Client: An aspartate sits in a loop beside the strands that form most of this site. The target is the putative cef modifier of suppressor tRNAs from Tevenvirinae, and the binder is an antibody Fv.

The target sequence: MNRYEITLEEFEDTLFDPNLIVVQKEVPEKECHTTCVYVIENDVTIYSVDRVITSDGVTFWKEIFDV

The starting design: VH: EVQLVESGGGLVQPGGSLRLSCAASGFTFSNYAMNWVRQAPGKGLEWVGEIQNKANGYTTHYAESVKGRFTISRDDSKNSLYLQMNSLKTEDTAVYYCARFHILNLGGGDTLRLFDPWGQGTTVTVSS VL: DIVMTQTPLSLSVTPGQPASISCKSSQSLVDSNGDNLLNWVLQKPGQSPQRLIYEVTVRLSGVPDRFSGSGSGTDFTLKISRVEAEDVGVYYCMQLYDGVTFGQGTKLEIK

In silico complex, binder last:
Amino acid sequence: MNRYEITLEEFEDTLFDPNLIVVQKEVPEKECHTTCVYVIENDVTIYSVDRVITSDGVTFWKEIFDV
Amino acid sequence: EVQLVESGGGLVQPGGSLRLSCAASGFTFSNYAMNWVRQAPGKGLEWVGEIQNKANGYTTHYAESVKGRFTISRDDSKNSLYLQMNSLKTEDTAVYYCARFHILNLGGGDTLRLFDPWGQGTTVTVSS
Amino acid sequence: DIVMTQTPLSLSVTPGQPASISCKSSQSLVDSNGDNLLNWVLQKPGQSPQRLIYEVTVRLSGVPDRFSGSGSGTDFTLKISRVEAEDVGVYYCMQLYDGVTFGQGTKLEIK
């Protein structure tokens, strides 16, 4: 399973962890706004956590990358 | 920690020469292209040139304003970047920064290209 | 050569109010992958340049979320939703599409 739903707490724990190197990308679209937080190790993303905002609400996701 | 430290700045007369150094630490220097950027007093940033990494053959490129007068080189065994400045003009007066060209892979073919880190700068004054 | 044009060149903002900086390029900055090769760099008073926003919308660790970038092609915008005293400095847009060129800079001050 490469992508699965997570909690707000898990998203924030990743974004604000001072021991992680993260890159935050905003992807605004007409009906969806995604905030991607990429965790970087050795110049590559090892996983990301995403906040997805739609008219139906806010969800959070984690994606694992093969490195 | 990833760090760049410039040195070698000073006062020189027009027509003179000066060699700047940039010492790198905290990363595998030979994997990264390196850049020089300068800033004249009270002015904006101006790219000076680049030198490619080992894998890309150490090729160099220069801004038109310095081409033929400045030479960028590197010594990967010493983790050092150099800028040889010849035939200096008063308009070359500036703070000179080195910067690492950094490529981050975000996945899905998505990449970021950035200058990170930047050094603290070294000041060159060309004056009679 | 790609010319980068910033407006305004100087901006004086009351703390807590928004700020917006425009950057226009003389040609499209979109590469073959669809990426816009436009970065924003901040130089605080007495400091070297520092990273702010990459490829229009991307922030690295330590950049507050009140900073956001938008735009594509030739027209780009940096916004600060609520200006704070620590935000003073000169903001540069920077293209990496063909060589490297900076905008003239926008000086942000607190009034």

How do they meet?

Consultant: All structures and binding changes here are computed predictions, with no measurement to confirm them. Numbering is sequential along each chain; HC and LC mark the antibody's heavy and light chains, and unprefixed residues are the target's.

That aspartate, D43, hydrogen-bonds to HC Y32 and HC H102 and rests against HC L104. In CDR-H3, HC N105 pairs its backbone with D43 and T45, HC L106 lies against Y38, HC D110 forms a salt bridge with K25, and HC L112 meets V23. CDR-L2 runs along the target strand from V22 to E26. This design is our first reference, the running best against which mutations are judged.

Client: What does HC H102E, in CDR-H3, do in the first round?

Consultant: It gives a predicted loss. The histidine hydrogen-bonds to D43, whereas the glutamate variant has no reliable bound arrangement. Repulsion between neighboring carboxylates is a plausible cause.

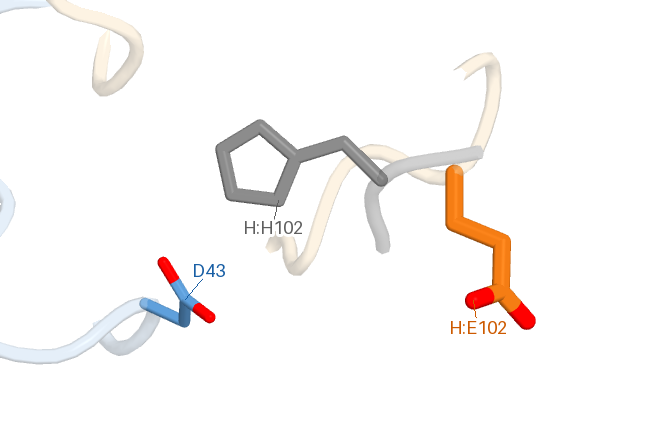
HC H102E is overlaid on the reference pose near D43, with the old side chain gray, the new one orange and target residues blue. Dashes in these pictures mark polar contacts in a single prediction; the text goes by what most predictions agree on, which may be fewer bonds.

Client: How about HC I103N + HC G107S, in the same loop?

Consultant: The pair brings a predicted loss. Originally HC I103 only brushes D43, and HC G107 grazes T45 and F65. The variant cannot be placed with confidence, and such faint contacts do not reveal which mutation matters.

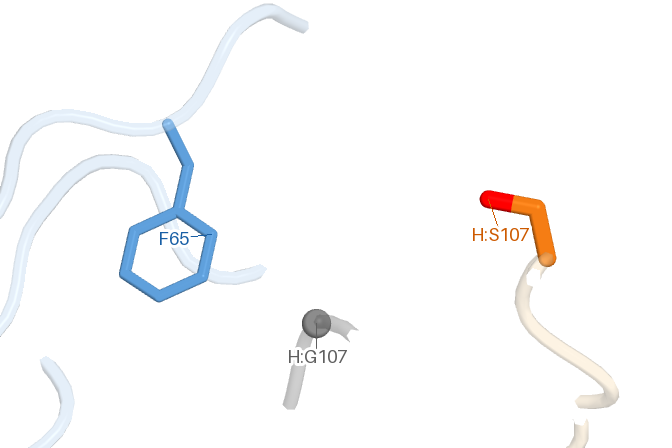
HC G107S is overlaid on the reference pose near target F65.

Client: And HC L106W, midway along CDR-H3?

Consultant: That is a predicted loss. Leucine sits against Y38, while tryptophan leaves the binding geometry uncertain. Its double ring may be too bulky for the space.

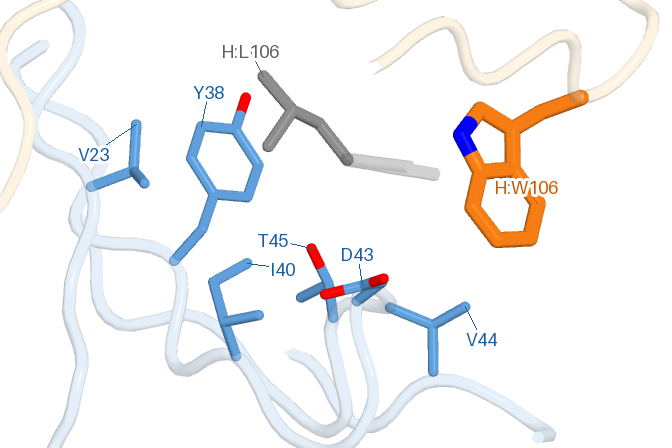
HC L106W is superimposed on the reference pose among target V23, Y38, I40 and T45.

Client: What about HC L106D?

Consultant: This too is a predicted loss, with no dependable pose. Aspartate is small enough, but it probably pays to shed water where leucine offers Y38 a nonpolar surface.

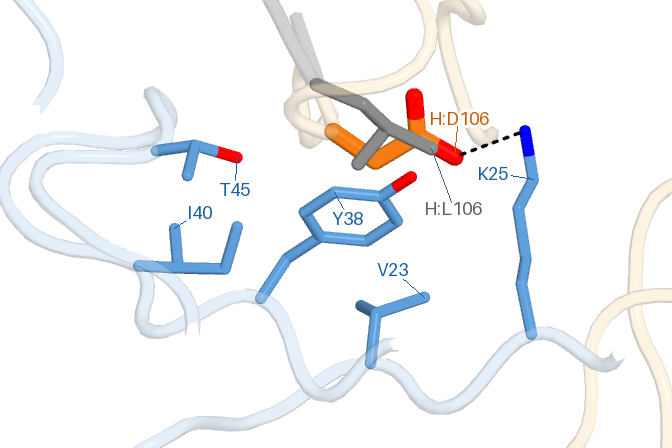
HC L106D appears with target V23, K25, Y38, I40 and T45.

Client: What follows from HC G107L + LC R59G, which also reaches into CDR-L2?

Consultant: A predicted loss follows, and the complex is poorly defined. LC R59 pairs its backbone with Q24 and forms a salt bridge with E26, which glycine cannot supply. Leucine might also crowd T45 and F65, but the effects cannot be separated.

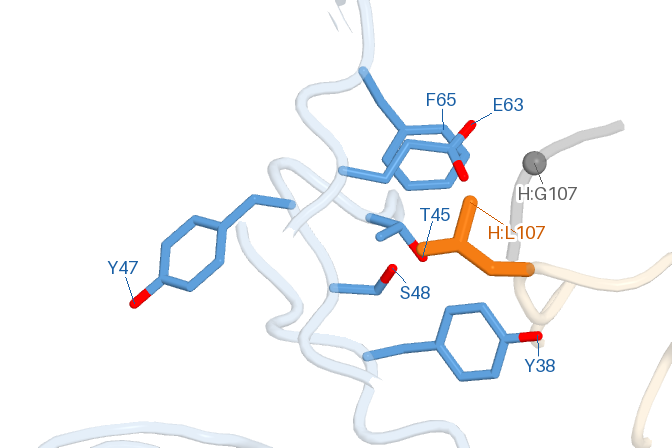
HC G107L is overlaid on the reference pose near target Y38, T45, S48 and F65.

Client: How does HC G108R, in CDR-H3, fare?

Consultant: It produces a large predicted gain and becomes the reference. Glycine has no lasting contact, whereas arginine forms salt bridges with D50 and E63, hydrogen-bonds to S48 and lies against F65. Reaching this acidic patch apparently outweighs the nearby positive charge of R3.

Elsewhere, hydrogen bonds appear from HC D110 to Y38 and from LC R59 to Q24. HC H102 and HC N105 lose their bonds to D43, and the latter also leaves V44.

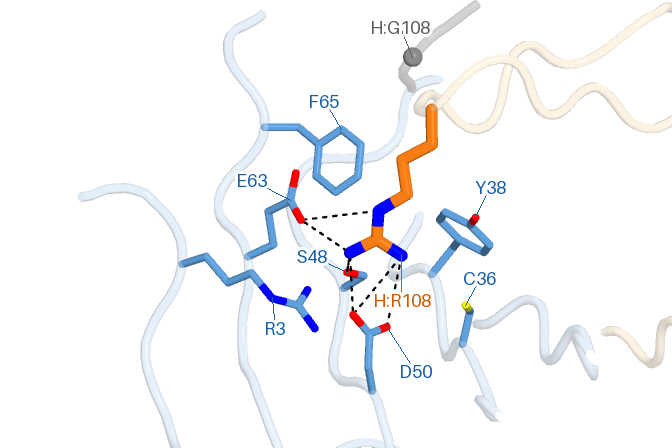
HC G108R is shown with target R3, S48, D50, E63 and F65.

Client: From there, what does HC L104F + HC R108G do?

Consultant: The result is a large predicted loss, without a trustworthy pose. Removing the arginine that reaches D50 and E63 is probably costly, given the previous round. Any effect of replacing the leucine against D43 with phenylalanine stays hidden.

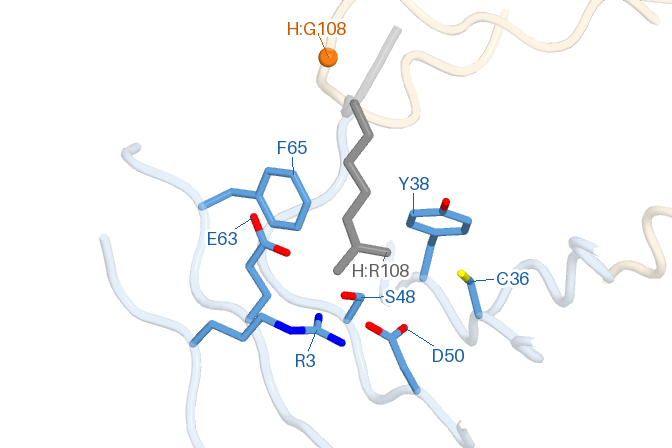
HC R108G is shown with target S48, D50, E63 and F65.

Client: And HC L106W + LC V58L?

Consultant: Together they give a large predicted loss. In the reference, HC L106 nestles against V23 and Y38 while its backbone bonds to T45, and LC V58 touches K25. The variant has no convincing placement. Tryptophan is suspect from its earlier showing, though the CDR-L2 mutation may contribute.

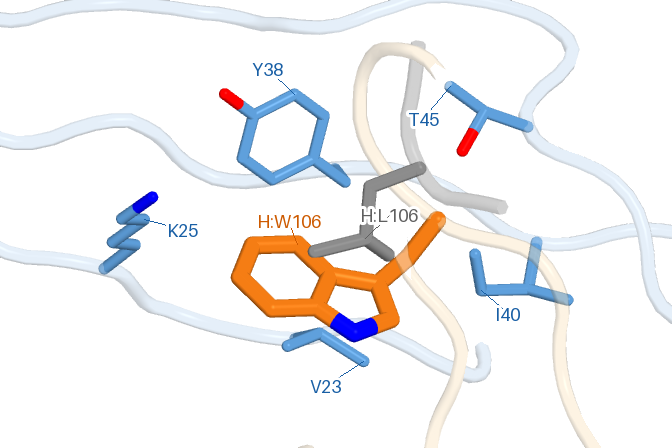
HC L106W is drawn among target V23, K25, Y38, I40 and T45.

Client: What happens with HC H102N?

Consultant: There is a predicted gain, so it joins HC G108R in the reference. By now histidine only grazes D43, and asparagine restores a hydrogen bond. Its neutral amide can donate to the carboxylate, which may explain the contrast with glutamate.

HC N105 also recovers backbone pairing with D43 and T45, and HC Y32 settles against D43. Meanwhile, HC D110 loses its bond to Y38 and LC L60 eases off V23.

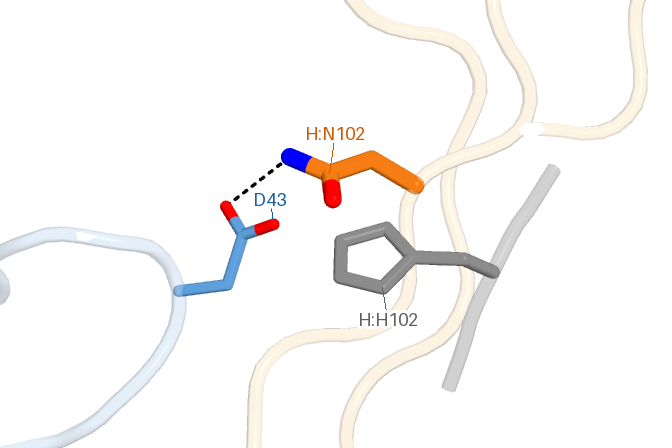
HC H102N appears beside target D43.

Client: What about HC L112Y, farther along CDR-H3?

Consultant: It causes a large predicted loss. Leucine rests on V23, but tyrosine finds no steady partner, and LC V58 loses its packing against K25. The larger ring may fit poorly where the two antibody chains converge on this strand.

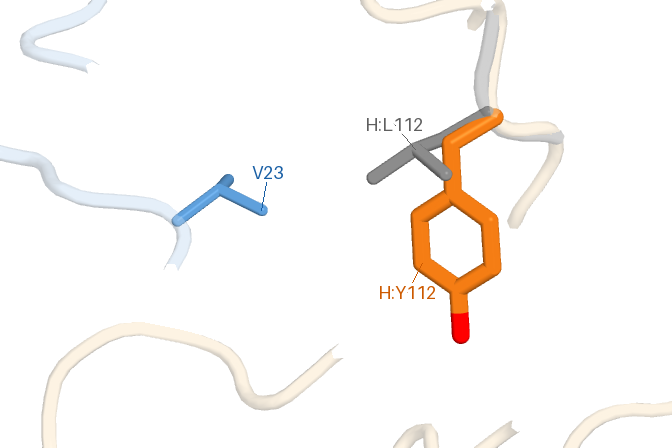
HC L112Y appears beside target V23.

Client: How does LC V58S, in CDR-L2, compare?

Consultant: Predicted binding is essentially unchanged, and the reference keeps valine. Valine lies against V23 and K25, while serine only skims them and Q24. A salt bridge from LC R59 to E26 returns, perhaps offsetting the lost packing.

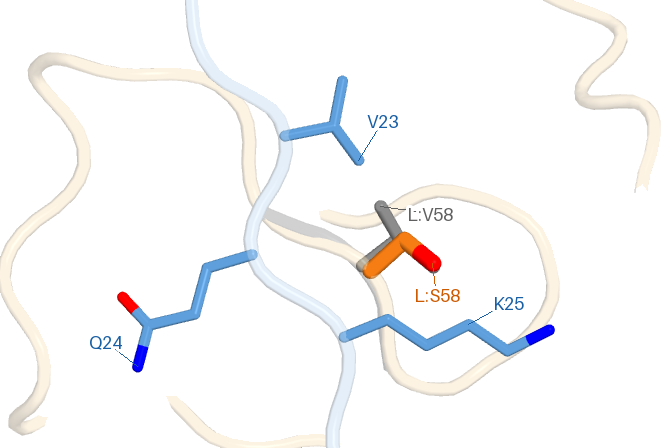
LC V58S is shown along target V23, Q24 and K25.

Client: And HC I103S?

Consultant: That round ends in a predicted loss. Both side chains merely brush D43, and LC L60 even regains contact with V23, so the contacts do not explain it. Isoleucine might help support the loop's shape.

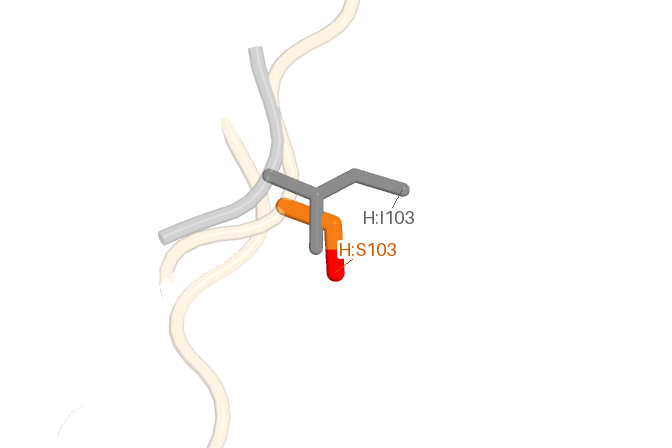
HC I103S is shown with no target residue close enough to draw.

Client: What does HC L106W do alone on this reference?

Consultant: It gives a large predicted loss. Leucine's fit against V23 and Y38, with its backbone bond to T45, gives way to an uncertain pose. Taken with the aspartate result, this suggests a need for moderate size as well as nonpolar character.

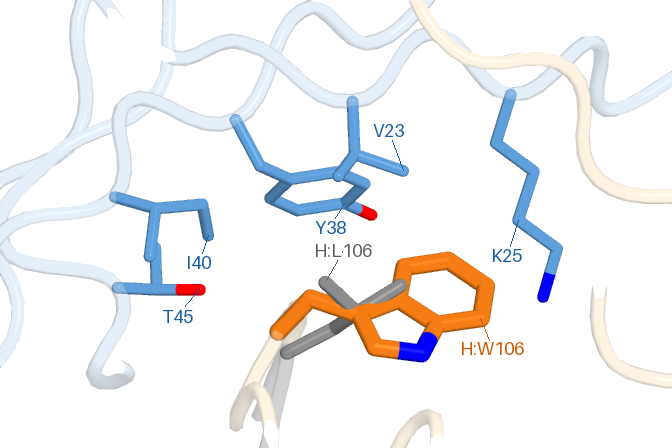
HC L106W appears with target V23, K25, Y38, I40 and T45.

Client: What about nearby HC L104N?

Consultant: The predicted loss is large. Leucine presses against D43, while asparagine hardly reaches it. HC Y32 also loses its packing there, although LC L60 regains V23. Even beside an acidic residue, this position seems to need nonpolar bulk more than a hydrogen-bond donor.

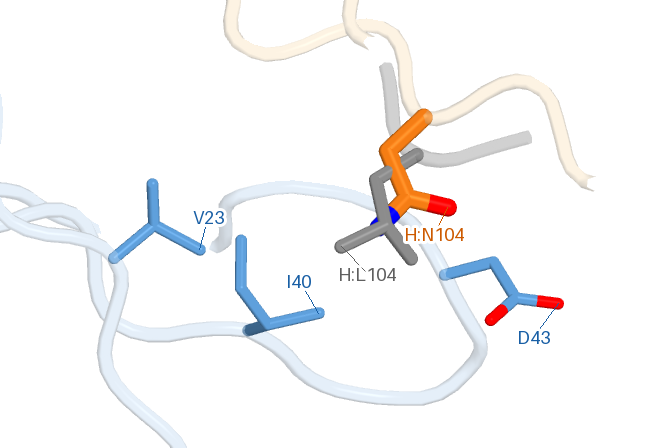
HC L104N is drawn with target V23, I40 and D43.

Client: How does HC R108Q + LC S61D turn out?

Consultant: It brings a large predicted loss. Glutamine only grazes M1 and E63, giving up arginine's salt bridges, its S48 bond and its packing against Y38 and F65. In CDR-L2, LC D61 keeps backbone pairing and packing with V22 but lacks serine's side-chain bond to that backbone.

HC L106 also loses its hold on V23 and T45, while HC N105 gains contacts with V44 and T45, and LC R59 with E26. Losing the positive charge probably matters, but neither mutation is isolated.

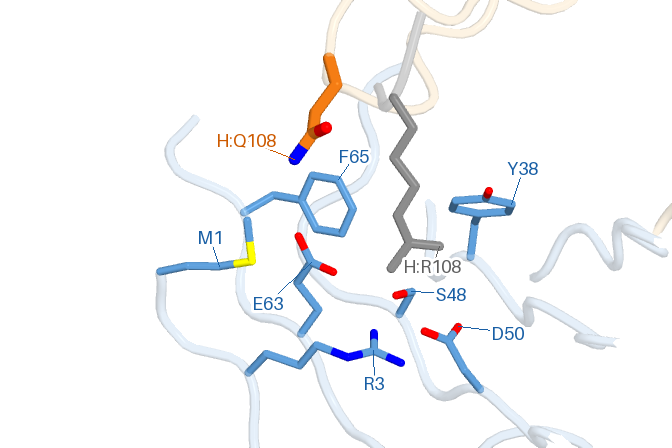
HC R108Q is shown with target M1, Y38, S48, D50, E63 and F65.

Client: And LC Y54L + LC L60F, in the framework and CDR-L2 respectively?

Consultant: They yield a predicted gain, and both enter the reference. LC L60 only skims I21, V22 and V23, whereas phenylalanine lies against I21 and V23. Neither residue at LC 54 keeps steady target contact. HC R108 adds a hydrogen bond to Y38, and LC R59 packs against Q24. The ring plausibly covers the nonpolar patch better, though the credit belongs to the pair.

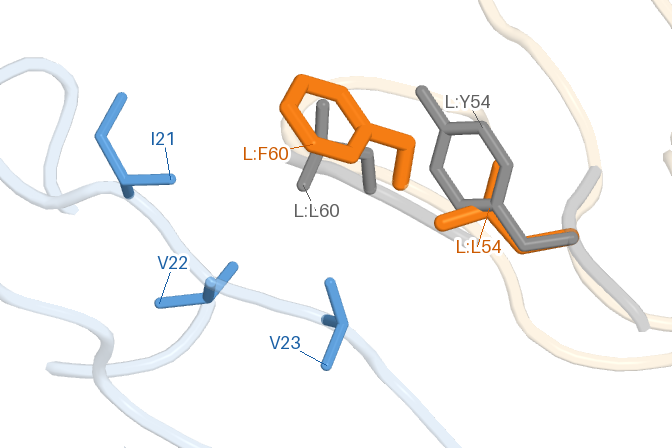
LC L60F and LC Y54L are shown with target I21, V22 and V23.

Client: Which design comes out best overall?

Consultant: The one carrying HC H102N + HC G108R + LC Y54L + LC L60F, with a large predicted gain over the start and a confidently modelled interface.

Its sequence: VH: EVQLVESGGGLVQPGGSLRLSCAASGFTFSNYAMNWVRQAPGKGLEWVGEIQNKANGYTTHYAESVKGRFTISRDDSKNSLYLQMNSLKTEDTAVYYCARFNILNLGRGDTLRLFDPWGQGTTVTVSS VL: DIVMTQTPLSLSVTPGQPASISCKSSQSLVDSNGDNLLNWVLQKPGQSPQRLILEVTVRFSGVPDRFSGSGSGTDFTLKISRVEAEDVGVYYCMQLYDGVTFGQGTKLEIK

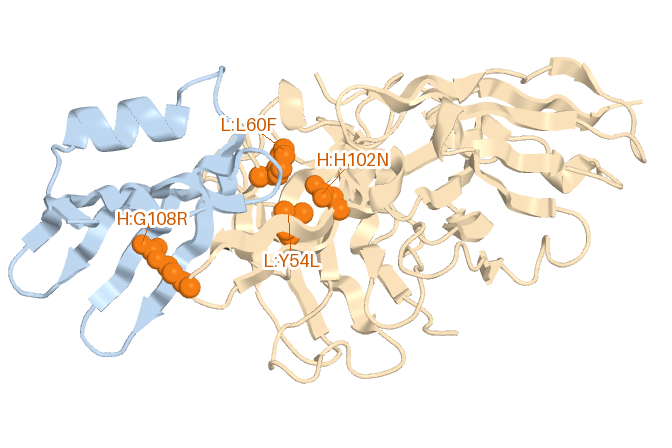
The final complex shows the target in pale blue and the binder in pale orange, with side chains that differ from the start as orange spheres.

Client: So what does this target want from a binder?

Consultant: Most clearly, the predictions favor a long, positive arginine at HC 108, reaching D50 and E63 beside S48, Y38 and F65. Around D43, they favor neutral hydrogen-bond donors, HC N102 and HC Y32, with leucine at HC 104. The nonpolar surface of I21, V23 and Y38 suits leucines at HC 106 and HC 112, plus phenylalanine at LC 60, seen only alongside LC Y54L.

The favored design also retains backbone pairing through HC N105, LC R59 and LC S61, and salt bridges from HC D110 to K25 and LC R59 to E26. LC 58 tolerates serine. The predictions argue against acids at HC 102 or HC 106, large rings at HC 106 or HC 112, small polar replacements at HC 103 or HC 104, and giving up the arginine at HC 108.